Variants of a minibinder against a PhzF family protein

The target is a PhzF family phenazine biosynthesis protein from Actinomycetota: MAPDAVWMSVFADGLGGGNPCPVVLGADVLTGEDMQASTAEFGAETAFVLQPRAGGDIRLRYFVPNHEMQMCVHATIAATVLLGRAGRLPAHRVVVESPLGPLGVTWDRDSAVVDQFAPVVGAEISDLAALTRVAEALRTKVDDVAGPVRSVSTARAKLMIPLPAESALDALEPDYELLWQVCDELDVTGFYAFAPGTENVDITARQFPRRAGYVEDPATGVAAAALAAHLAAGLHAPGWHTWRIAQGRRMGRPSILRAEAERDVSGAVIATRVGGGAHVQSRDSRGL

The starting binder has 64 residues: MDESEITELVRMIEKELEIHVANGNPPLTEEQFQEGEDMLFDKFESLTIEELREEFQEFLKRVA

Folding the sequences together gives this model.
């Protein structure tokens, strides 16, 4: 029997939107096996709230149905906003202990911004055979790849795949088994396909994770941060650059993420952060 | 404040919404739900769960 969880929605862009995230409070009594089994039952990316051990304000462990994650942005936002609104955090700037180390998080009322680990922007993949396998995994044409493809990581590596338009993005029907094989070959944890946005957003995107227990994620904070780094690498001006990224629209879970990346005066991408809103999810909106 | 109180609040909200609908009222819109949630969390540190329930019941009467 799964423990009680507070279900949050993170990054919602209107009705039915966002990434659902169960938050299990007081999880110190659970083993890692208990946490994994509970997450498999929830069927969603889950945060487990624990007592800090290394001087932070809270400690989190993160799971998807198939395995433990070292960090998850939307789960961090969900837990931080929930605890902050409930008066359980000492300040509006806190340190979250993650399996990868401390994360700075700034929260205010119903939103939070998570500082990311230092970005690593990989080299452009120029090998046509590799690019063809990426396109085949997405069941699209290599000629429709609209710019540089590269691996970018902050907590875990994602493959950045530019497409020419939202219509091309919406048309994707990936071969998931091949996609996971290509992820293994490229040592990435998923594909982040993206296109120019329309109306009020800069970018629209879709994320296909490697063997997470689900085939597509409606809002992926670590991928959005990686995309910000990827895009900033192509700019000239130093300083912070901001993108509003729509995700999850094709899934009927419209989401909006604010991703930022900083370039120093030498042109290096030196920092990223990702933010958005979170709220308690009503029983009806969980699809239960 | 104890983490179990957070779970208790969420359970209270869900129960009151069930009663609201059972009494013949339409379910809250997402905007109305978020307004009610905001009100309750803004008062969470200063009120008991029973006082919060009363506040939420008054809120539900106003949106009915």
């Amino acid at each position: 029997m799964a423990p009680d969880a507070v279900w949050m929605s993170v990054f919602a862009d209107g009705l039915g939107g966002g990434n659902p995230c169960p938050v299990v409070l007081g999880a110190d009594v659970l083993t890692g096996e208990d946490m994994q089994a509970s997450t498999a039952e929830f069927g969603a990316e889950t945060a487990f709230v624990l007592q800090p051990r290394a001087g932070g304000d809270i400690r989190l462990r993160y799971f998807v149905p198939n395995h433990e994650m070292q960090m998850c942005v939307h789960a961090t936002i969900a837990a931080t906003v929930l605890l902050g609104r409930a008066g359980r955090l000492p300040a509006h700037r806190v340190v979250v202990e993650s399996p990868l180390g401390p994360l700075g998080v700034t929260w205010d009322r119903d939103s939070a911004v998570v500082d990311q680990f230092a970005p690593v922007v990989g080299a452009e993949i120029s090998d046509l055979a590799a690019l063809t396998r990426v396109a085949e995994a997405l069941r699209t044409k290599v000629d429709d790849v609209a710019g540089p493809v590269r691996s970018v990581s902050t907590a875990r590596a994602k493959l950045m795949i530019p497409l020419p338009a939202e219509s091309a993005l919406d048309a994707l029907e990936p071969d998931y088994e091949l996609l996971w094989q290509v992820c293994d070959e490229l040592d990435v944890t998923g594909f982040y396909a993206f296109a120019p946005g329309t109306e009020n957003v800069d970018i629209t995107a879709r994320q296909f994770p490697r063997r997470a227990g689900y085939v597509e994620d409606p809002a992926t904070g670590v991928a959005a941060a990686a995309l910000a780094a990827h895009l900033a690498a192509g700019l000239h001006a130093p300083g912070w650059h901001t993108w509003r990224i729509a995700q999850g629209r094709r899934m009927g879970r419209p989401s909006i993420l604010r991703a930022e990346a900083e370039r120093d005066v030498s042109g290096a991408v030196i920092a990223t952060r990702v933010g958005g809103g979170a709220h308690v999810q009503s029983r009806d909106s969980r699809g239960l | 404040m104890d983490e179990s109180e957070i779970t208790e609040l969420v359970r209270m909200i869900e129960k009151e919404l069930e009663i609201h609908v059972a009494n013949g009222n339409p379910p809250l819109t997402e905007e109305q739900f978020q307004e009610g949630e905001d009100m309750l969390f803004d008062k969470f540190e200063s009120l008991t769960i029973e006082e919060l329930r009363e506040e939420f019941q008054e809120f539900l009467k106003r949106v009915a």

The site combines a hydrophobic patch (target Val6, Leu25, Leu82, Ala86 and Val280) with several arginines (target Arg85, Arg88, Arg109 and Arg283). The binder lays two helices across it. Helix 1 brings Ile6 and Val10 to the patch, while helix 2 brings Phe41, Phe44 and a run of acidic side chains. The binder's N-terminal loop lies by target Leu25, Gly26 and Arg88.

All structures and outcomes here are computed predictions, with no measurements behind them. Each step makes one substitution in the current lead, meaning the best design up to that point.

1. Phe41Leu in the binder, compared with the starting design, produces much looser predicted binding. In helix 2, the phenylalanine rests against target Leu82, Arg85, Ala86 and Val280. Leucine is also hydrophobic, but it is smaller and lacks the flat aromatic face, and the variant cannot be placed reliably on the target. The starting interface probably has too little support elsewhere to absorb that loss, so Phe41 stays.

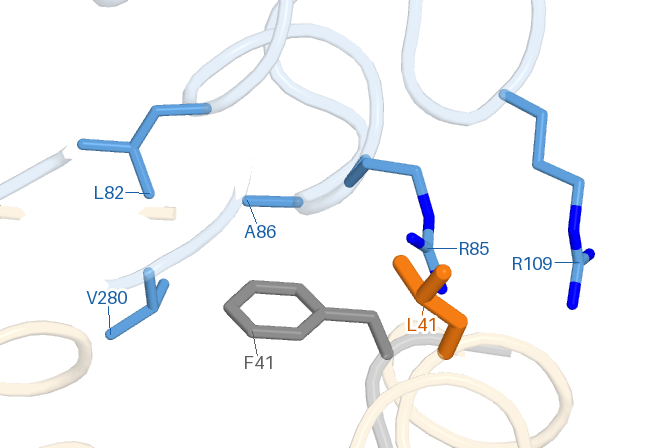
Phe41Leu, laid onto the earlier design's pose, with the old side chain in gray, the new one in orange, and target Leu82, Arg85, Ala86, Arg109 and Val280 in blue. Dashes in these pictures mark polar contacts in a single prediction; the text counts only contacts that most of the models share.

2. Where Phe41Tyr is made, the binder's predicted affinity drops sharply. Tyrosine keeps the ring and adds only a hydroxyl, yet no dependable complex emerges. Burying a hydroxyl is costly unless it finds a hydrogen-bond partner, and the surface around target Leu82 and Val280 may offer neither a partner nor the room. The starting design remains the current lead.

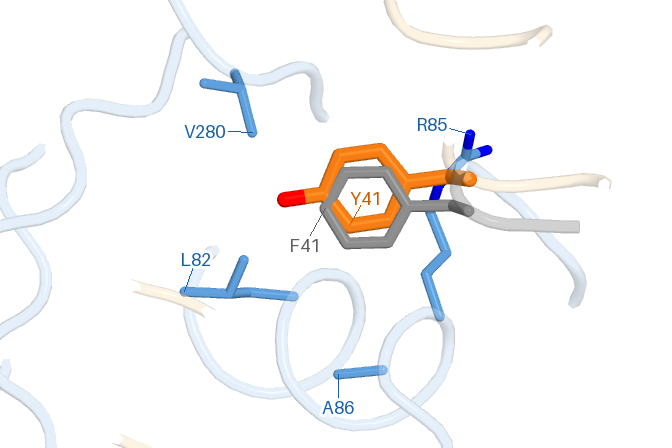
Phe41Tyr beside target Leu82, Arg85, Ala86 and Val280.

3. For Glu14Ser, the prediction is reduced binding. Binder Glu14, in helix 1, only grazes target Arg283, and the serine variant has no well-defined binding mode, so the contacts explain little. Serine favors a helix less than glutamate does, and the cost may lie in the stability of helix 1. The substitution is dropped.

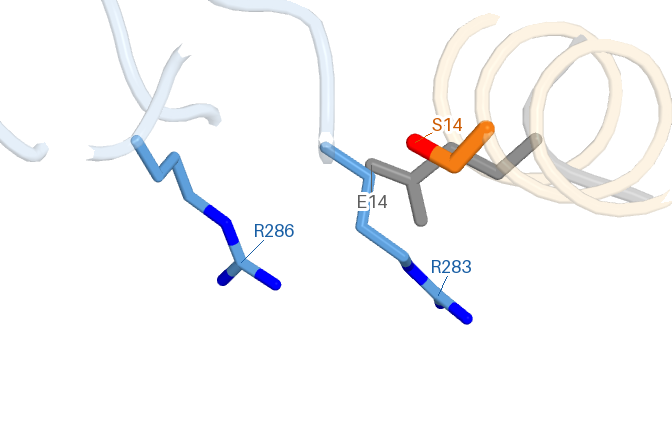
Glu14Ser near target Arg283 and Arg286.

4. Ile6Leu is predicted to weaken binding. Near the start of helix 1, the isoleucine nestles against target Leu25, Leu82 and Ala86. Leucine has the same volume but branches one carbon farther from the backbone, and with it the binder's placement becomes uncertain. This suggests that the patch is sensitive to shape as well as hydrophobicity. Binder Ile6 is retained.

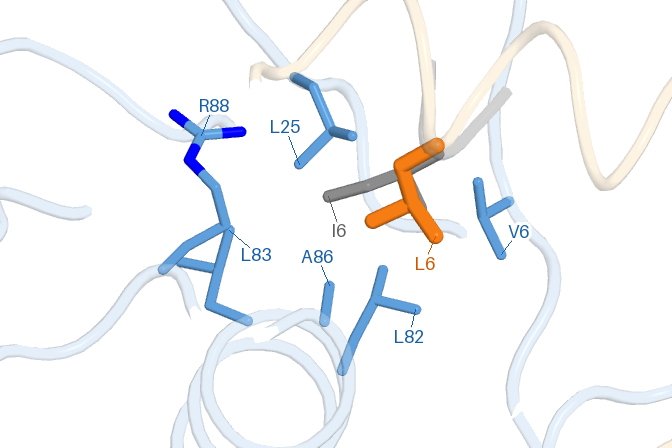
Ile6Leu among target Val6, Leu25, Leu82, Leu83, Ala86 and Arg88.

5. With Val10Phe, the binder is expected to hold the target more firmly. This helix 1 position meets target Val6 and Val280 both before and after, so the larger ring presumably covers the same nonpolar surface more fully. Elsewhere, binder Glu37 gains a salt bridge to target Arg85, binder Glu14 settles against target Arg283, and binder Ile6 trades target Leu82 for Arg88. Binder Met1 loosens from target Arg88, and binder Asp38 loses a backbone hydrogen bond to target Arg85. This variant becomes the current lead.

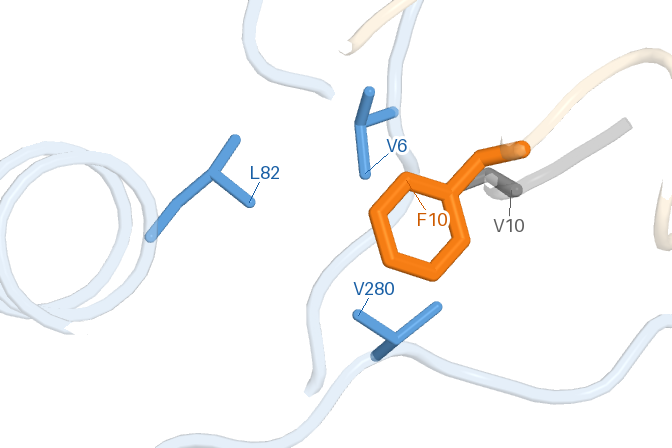
Val10Phe with target Val6, Leu82 and Val280.

6. Judged against the current lead, the Gln34Tyr variant's modelled hold on the target is far looser. Binder Gln34, in helix 2, lies against target His279. A rigid aromatic ring may not fit where a slender, flexible amide does, though the variant's complex is too uncertain to confirm a clash. The glutamine stays.

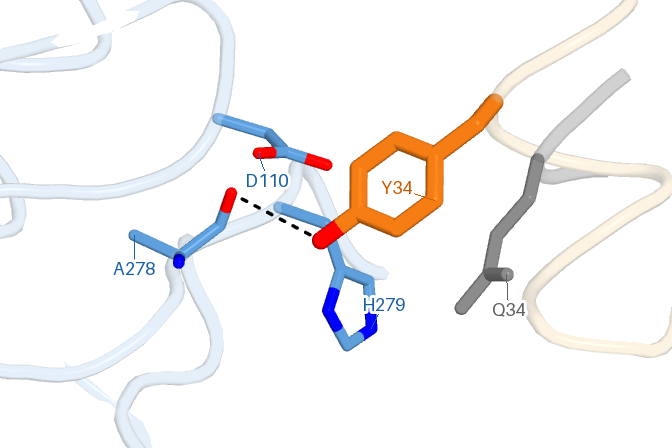
Gln34Tyr near target Asp110, Ala278 and His279.

7. Glu37Lys, compared with the current lead, produces looser predicted binding. From helix 2, the glutamate forms a salt bridge with target Arg85, touches target His279 and Val280, and hydrogen-bonds to the latter's backbone. Lysine keeps only the packing against target Val280 and brings a positive charge close to Arg85. That repulsion is a likely cause, and gains elsewhere, including a salt bridge from binder Glu5 to target Arg88, do not compensate. The lysine is not kept.

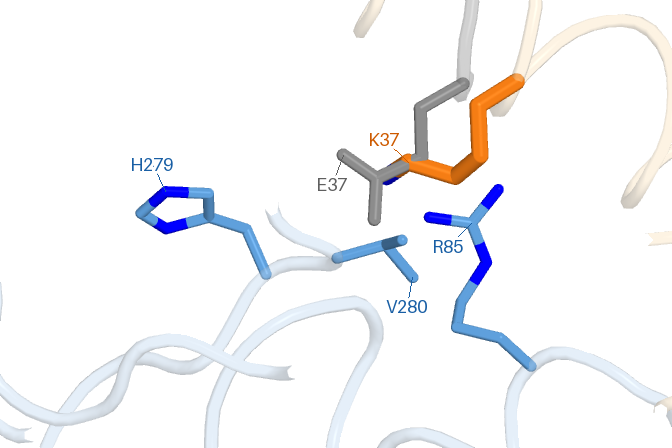
Glu37Lys beside target Arg85, His279 and Val280.

8. Where Phe41Glu is made, computed affinity falls steeply. An acid might seem a reasonable neighbor for target Arg85, but the ring it replaces also covers target Leu82, Ala86 and Val280. The variant has no trustworthy bound arrangement, plausibly because it gives up that packing and would have to strip water from a carboxylate in nonpolar surroundings. The current lead is unchanged.

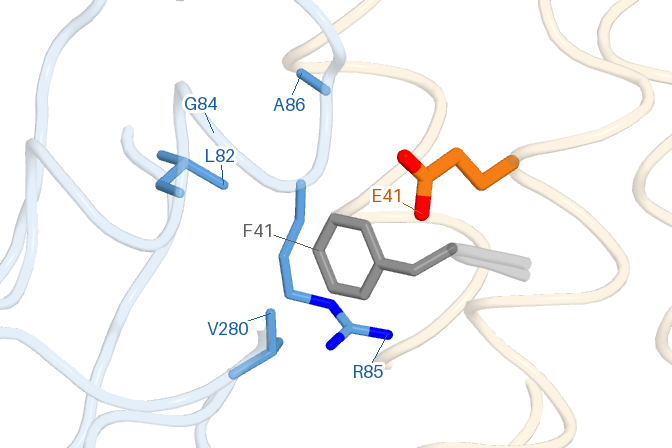
Phe41Glu among target Leu82, Gly84, Arg85, Ala86 and Val280.

9. For Glu18Asp, the prediction is enhanced binding. Both acids reach from helix 1 to form a salt bridge with target Arg283, and no other contact changes, so the contacts do not account for the gain. One possibility is that aspartate, a methylene shorter, sacrifices less freedom in making the same ion pair. Asp18 joins Phe10 in the current lead.

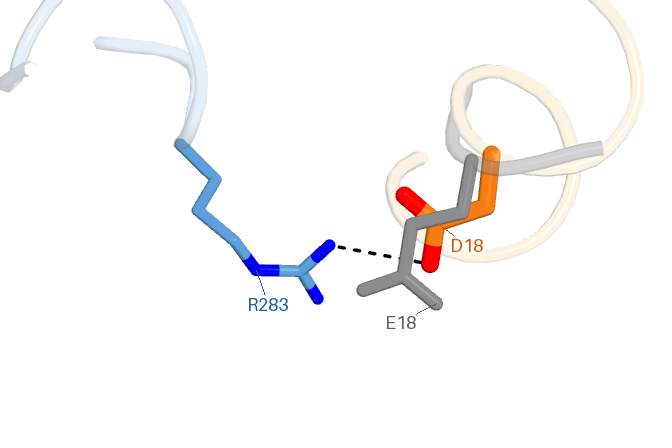
Glu18Asp next to target Arg283.

10. Ile6Val greatly weakens predicted binding. In the current lead, binder Ile6 touches target Leu25, Ala86 and Arg88, whereas valine, one carbon smaller, reaches only Leu25. Binder Asp2, Glu5 and Glu45 pick up polar contacts with target Arg88, but binder Glu14 and Glu30 lose hydrogen bonds to the target backbone. Taken with the leucine result, this suggests that the position needs both the reach and the branching of isoleucine, which stays.

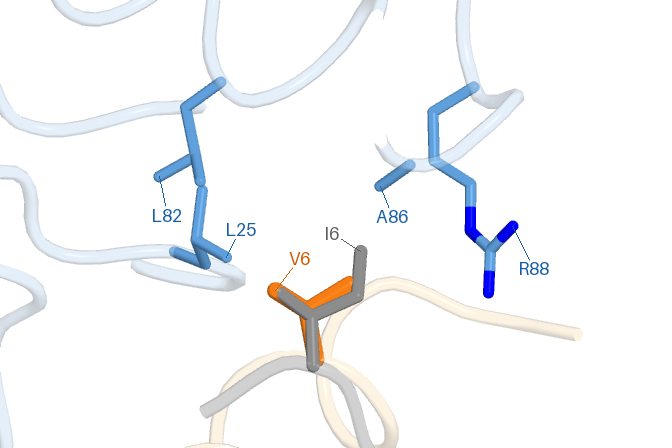
Ile6Val with target Leu25, Leu82, Ala86 and Arg88.

11. With Met1Asp, the binder is expected to hold the target less firmly. The N-terminal methionine only brushes target Arg88, and aspartate finds no lasting partner. Binder Asp2 and Glu5 engage that arginine while binder Ile6 loses it, and binder Glu14 and Glu30 again give up their hydrogen bonds to the target backbone. The penalty may come from this wider rearrangement more than from any contact at the terminus. The methionine is retained.

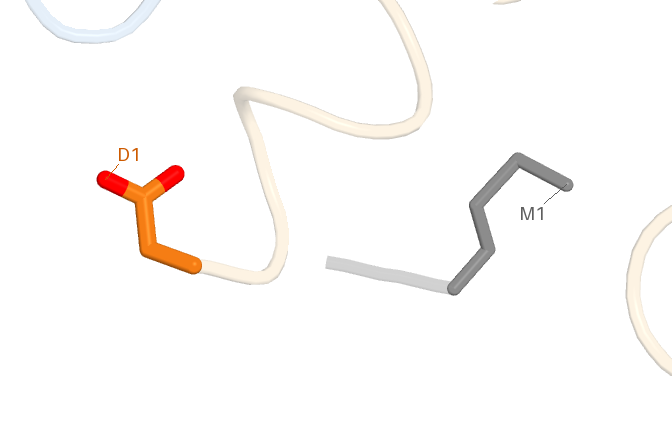
Met1Asp, with the old binder laid onto the new pose and no target residue close enough to draw.

12. Judged against the current lead, the Glu37Val variant's predicted hold is firmer. Valine gives up the salt bridge to target Arg85, the contact with target His279 and the hydrogen bond to target Val280, but still sits against Val280. Binder Gln34 now bonds to that residue's backbone instead. Among other shifts, binder Glu30 gains a hydrogen bond to target Ser282, and binder Asp42 pairs with target Arg109. A compact nonpolar group seems to suit this spot better than either long, charged side chain, and Val37 is carried forward.

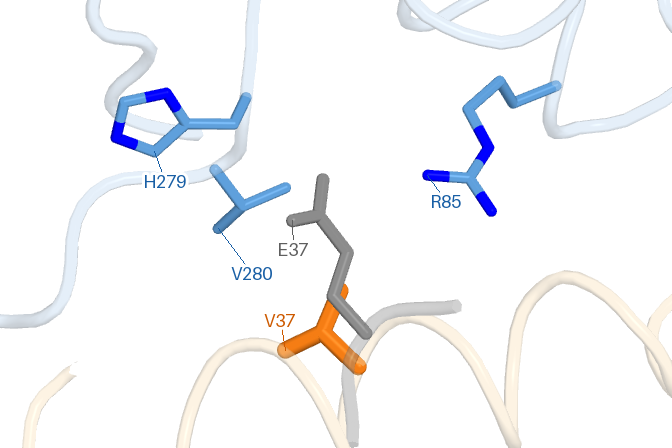
Glu37Val beside target Arg85, His279 and Val280.

13. Glu3Thr, compared with the current lead, produces tighter modelled binding. In the N-terminal loop, threonine does what glutamate does, touching target Leu25 and hydrogen-bonding to the backbone of target Gly26. The difference appears at binder Met1, which now lies against target Leu83 and Arg88 and makes a backbone hydrogen bond to target Gln51. The smaller, neutral residue may let the terminus seat more closely, outweighing the contacts lost between binder Ile6 and target Arg88 and between binder Thr7 and target Asp4. Thr3 enters the current lead.

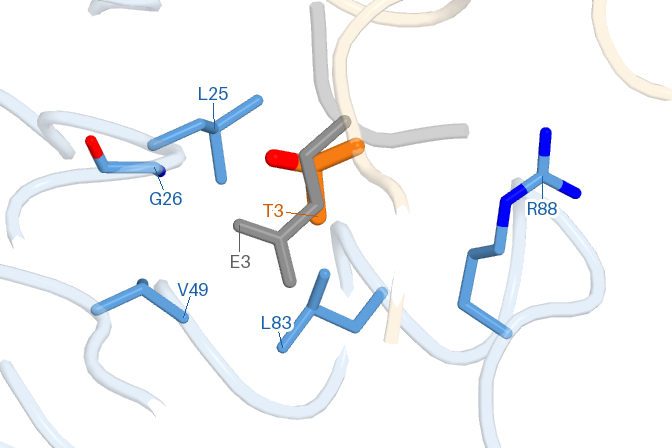
Glu3Thr near target Leu25, Gly26, Val49, Leu83 and Arg88.

14. Where Phe41Leu is made in this lead, predicted affinity is roughly preserved. Leucine keeps contact with target Arg85 but loses Leu82, Ala86 and Val280. Meanwhile binder Met1 reaches target Ile58, and binder Asp38 makes a backbone hydrogen bond to target Arg85. The same substitution is very costly in step 1, so the substitutions adopted since then probably anchor the binder well enough to tolerate a smaller side chain. With no clear gain, Phe41 stays.

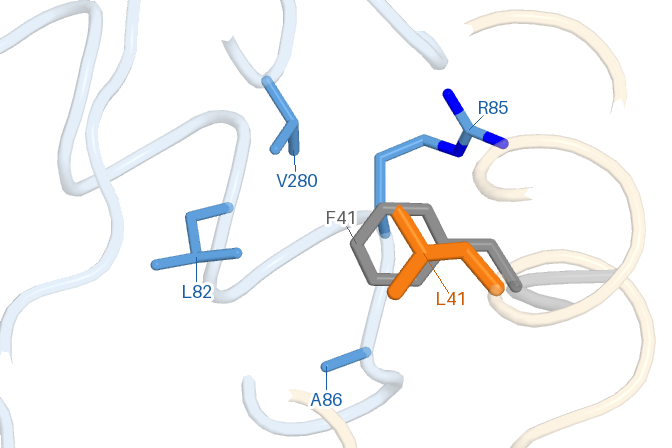
Phe41Leu with target Leu82, Arg85, Ala86 and Val280.

15. For Glu14Lys, the prediction is essentially unchanged binding. The glutamate lies along target Arg283 and forms a salt bridge with it, whereas lysine places a like charge nearby, so the contacts alone would suggest a penalty. Perhaps binder Asp18 satisfies the arginine well enough. Lysine also favors helices, which could explain why it is tolerated when serine is not, although the two are tested in different backgrounds. The current lead keeps Glu14.

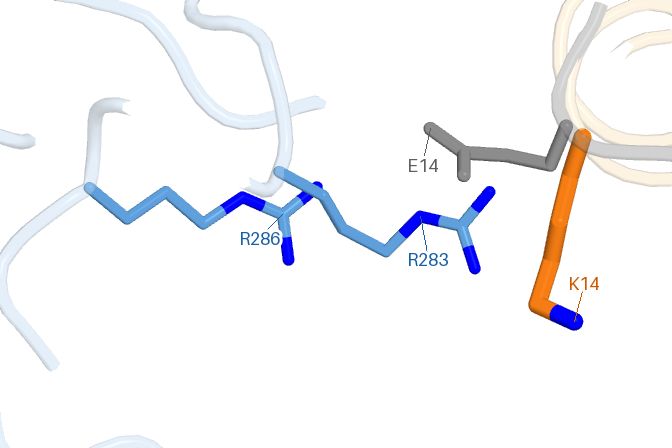
Glu14Lys near target Arg283 and Arg286.

16. Glu45Asp has no appreciable effect on computed binding. Toward the end of helix 2, the glutamate rests on target Gly87, while aspartate instead forms a salt bridge with target Arg88. Ion pairs at the rim of an interface compete with water and often add little, so this may be an even trade. The substitution is not adopted.

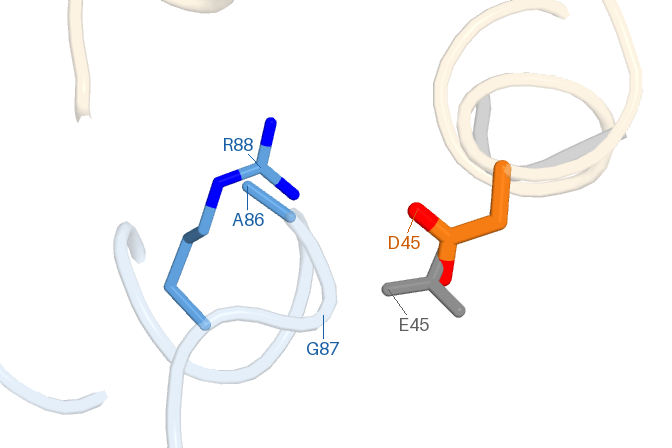
Glu45Asp beside target Ala86, Gly87 and Arg88.

The best design overall is the lead from step 13, Glu3Thr/Val10Phe/Glu18Asp/Glu37Val, which is predicted to bind far better than the start and has a confidently modelled interface.

Its sequence is: MDTSEITELFRMIEKELDIHVANGNPPLTEEQFQEGVDMLFDKFESLTIEELREEFQEFLKRVA

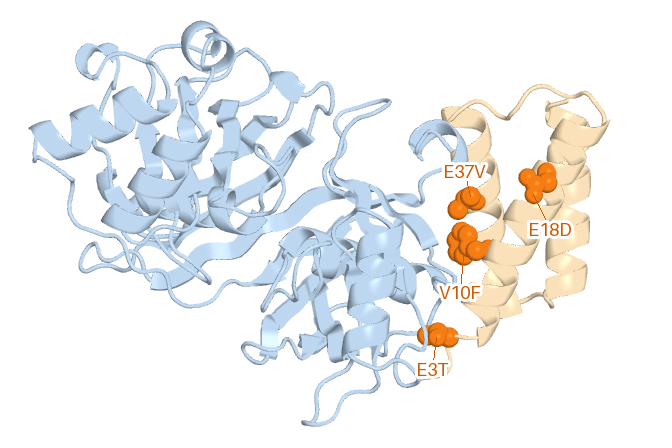
The whole final complex, with the target in pale blue, the binder in pale orange, and the side chains that differ from the start as orange spheres.

Against this target, the predictions favor a well-fitted hydrophobic center carried by binder positions 6, 10, 37 and 41. Position 6 prefers isoleucine against target Leu25 and Ala86. Position 10 does better with phenylalanine, which in the final complex spans target Val6, Leu82 and Val280. Position 37 does best with a compact valine against target Val280, even at the price of a salt bridge. Phenylalanine is the safest choice at 41, where leucine is tolerated only in the improved background.

Around that center, the favored design sets acids against the target's arginines: binder Asp18 with Arg283, Asp38 and Asp42 with Arg85, Asp42 with Arg109, and Glu5 with Arg88. Aspartate is preferred to glutamate at 18, but not every ion pair matters, since losing one at 14 or adding one at 45 leaves predicted binding about level. At the binder's N-terminus, the predictions favor threonine at 3 and methionine at 1.

They argue against tyrosine or glutamate at binder position 41, leucine or valine at 6, tyrosine at 34, lysine at 37, serine at 14 and aspartate at 1. Because one substitution can be costly in one background and neutral in another, these preferences are worth retesting whenever the rest of the interface changes.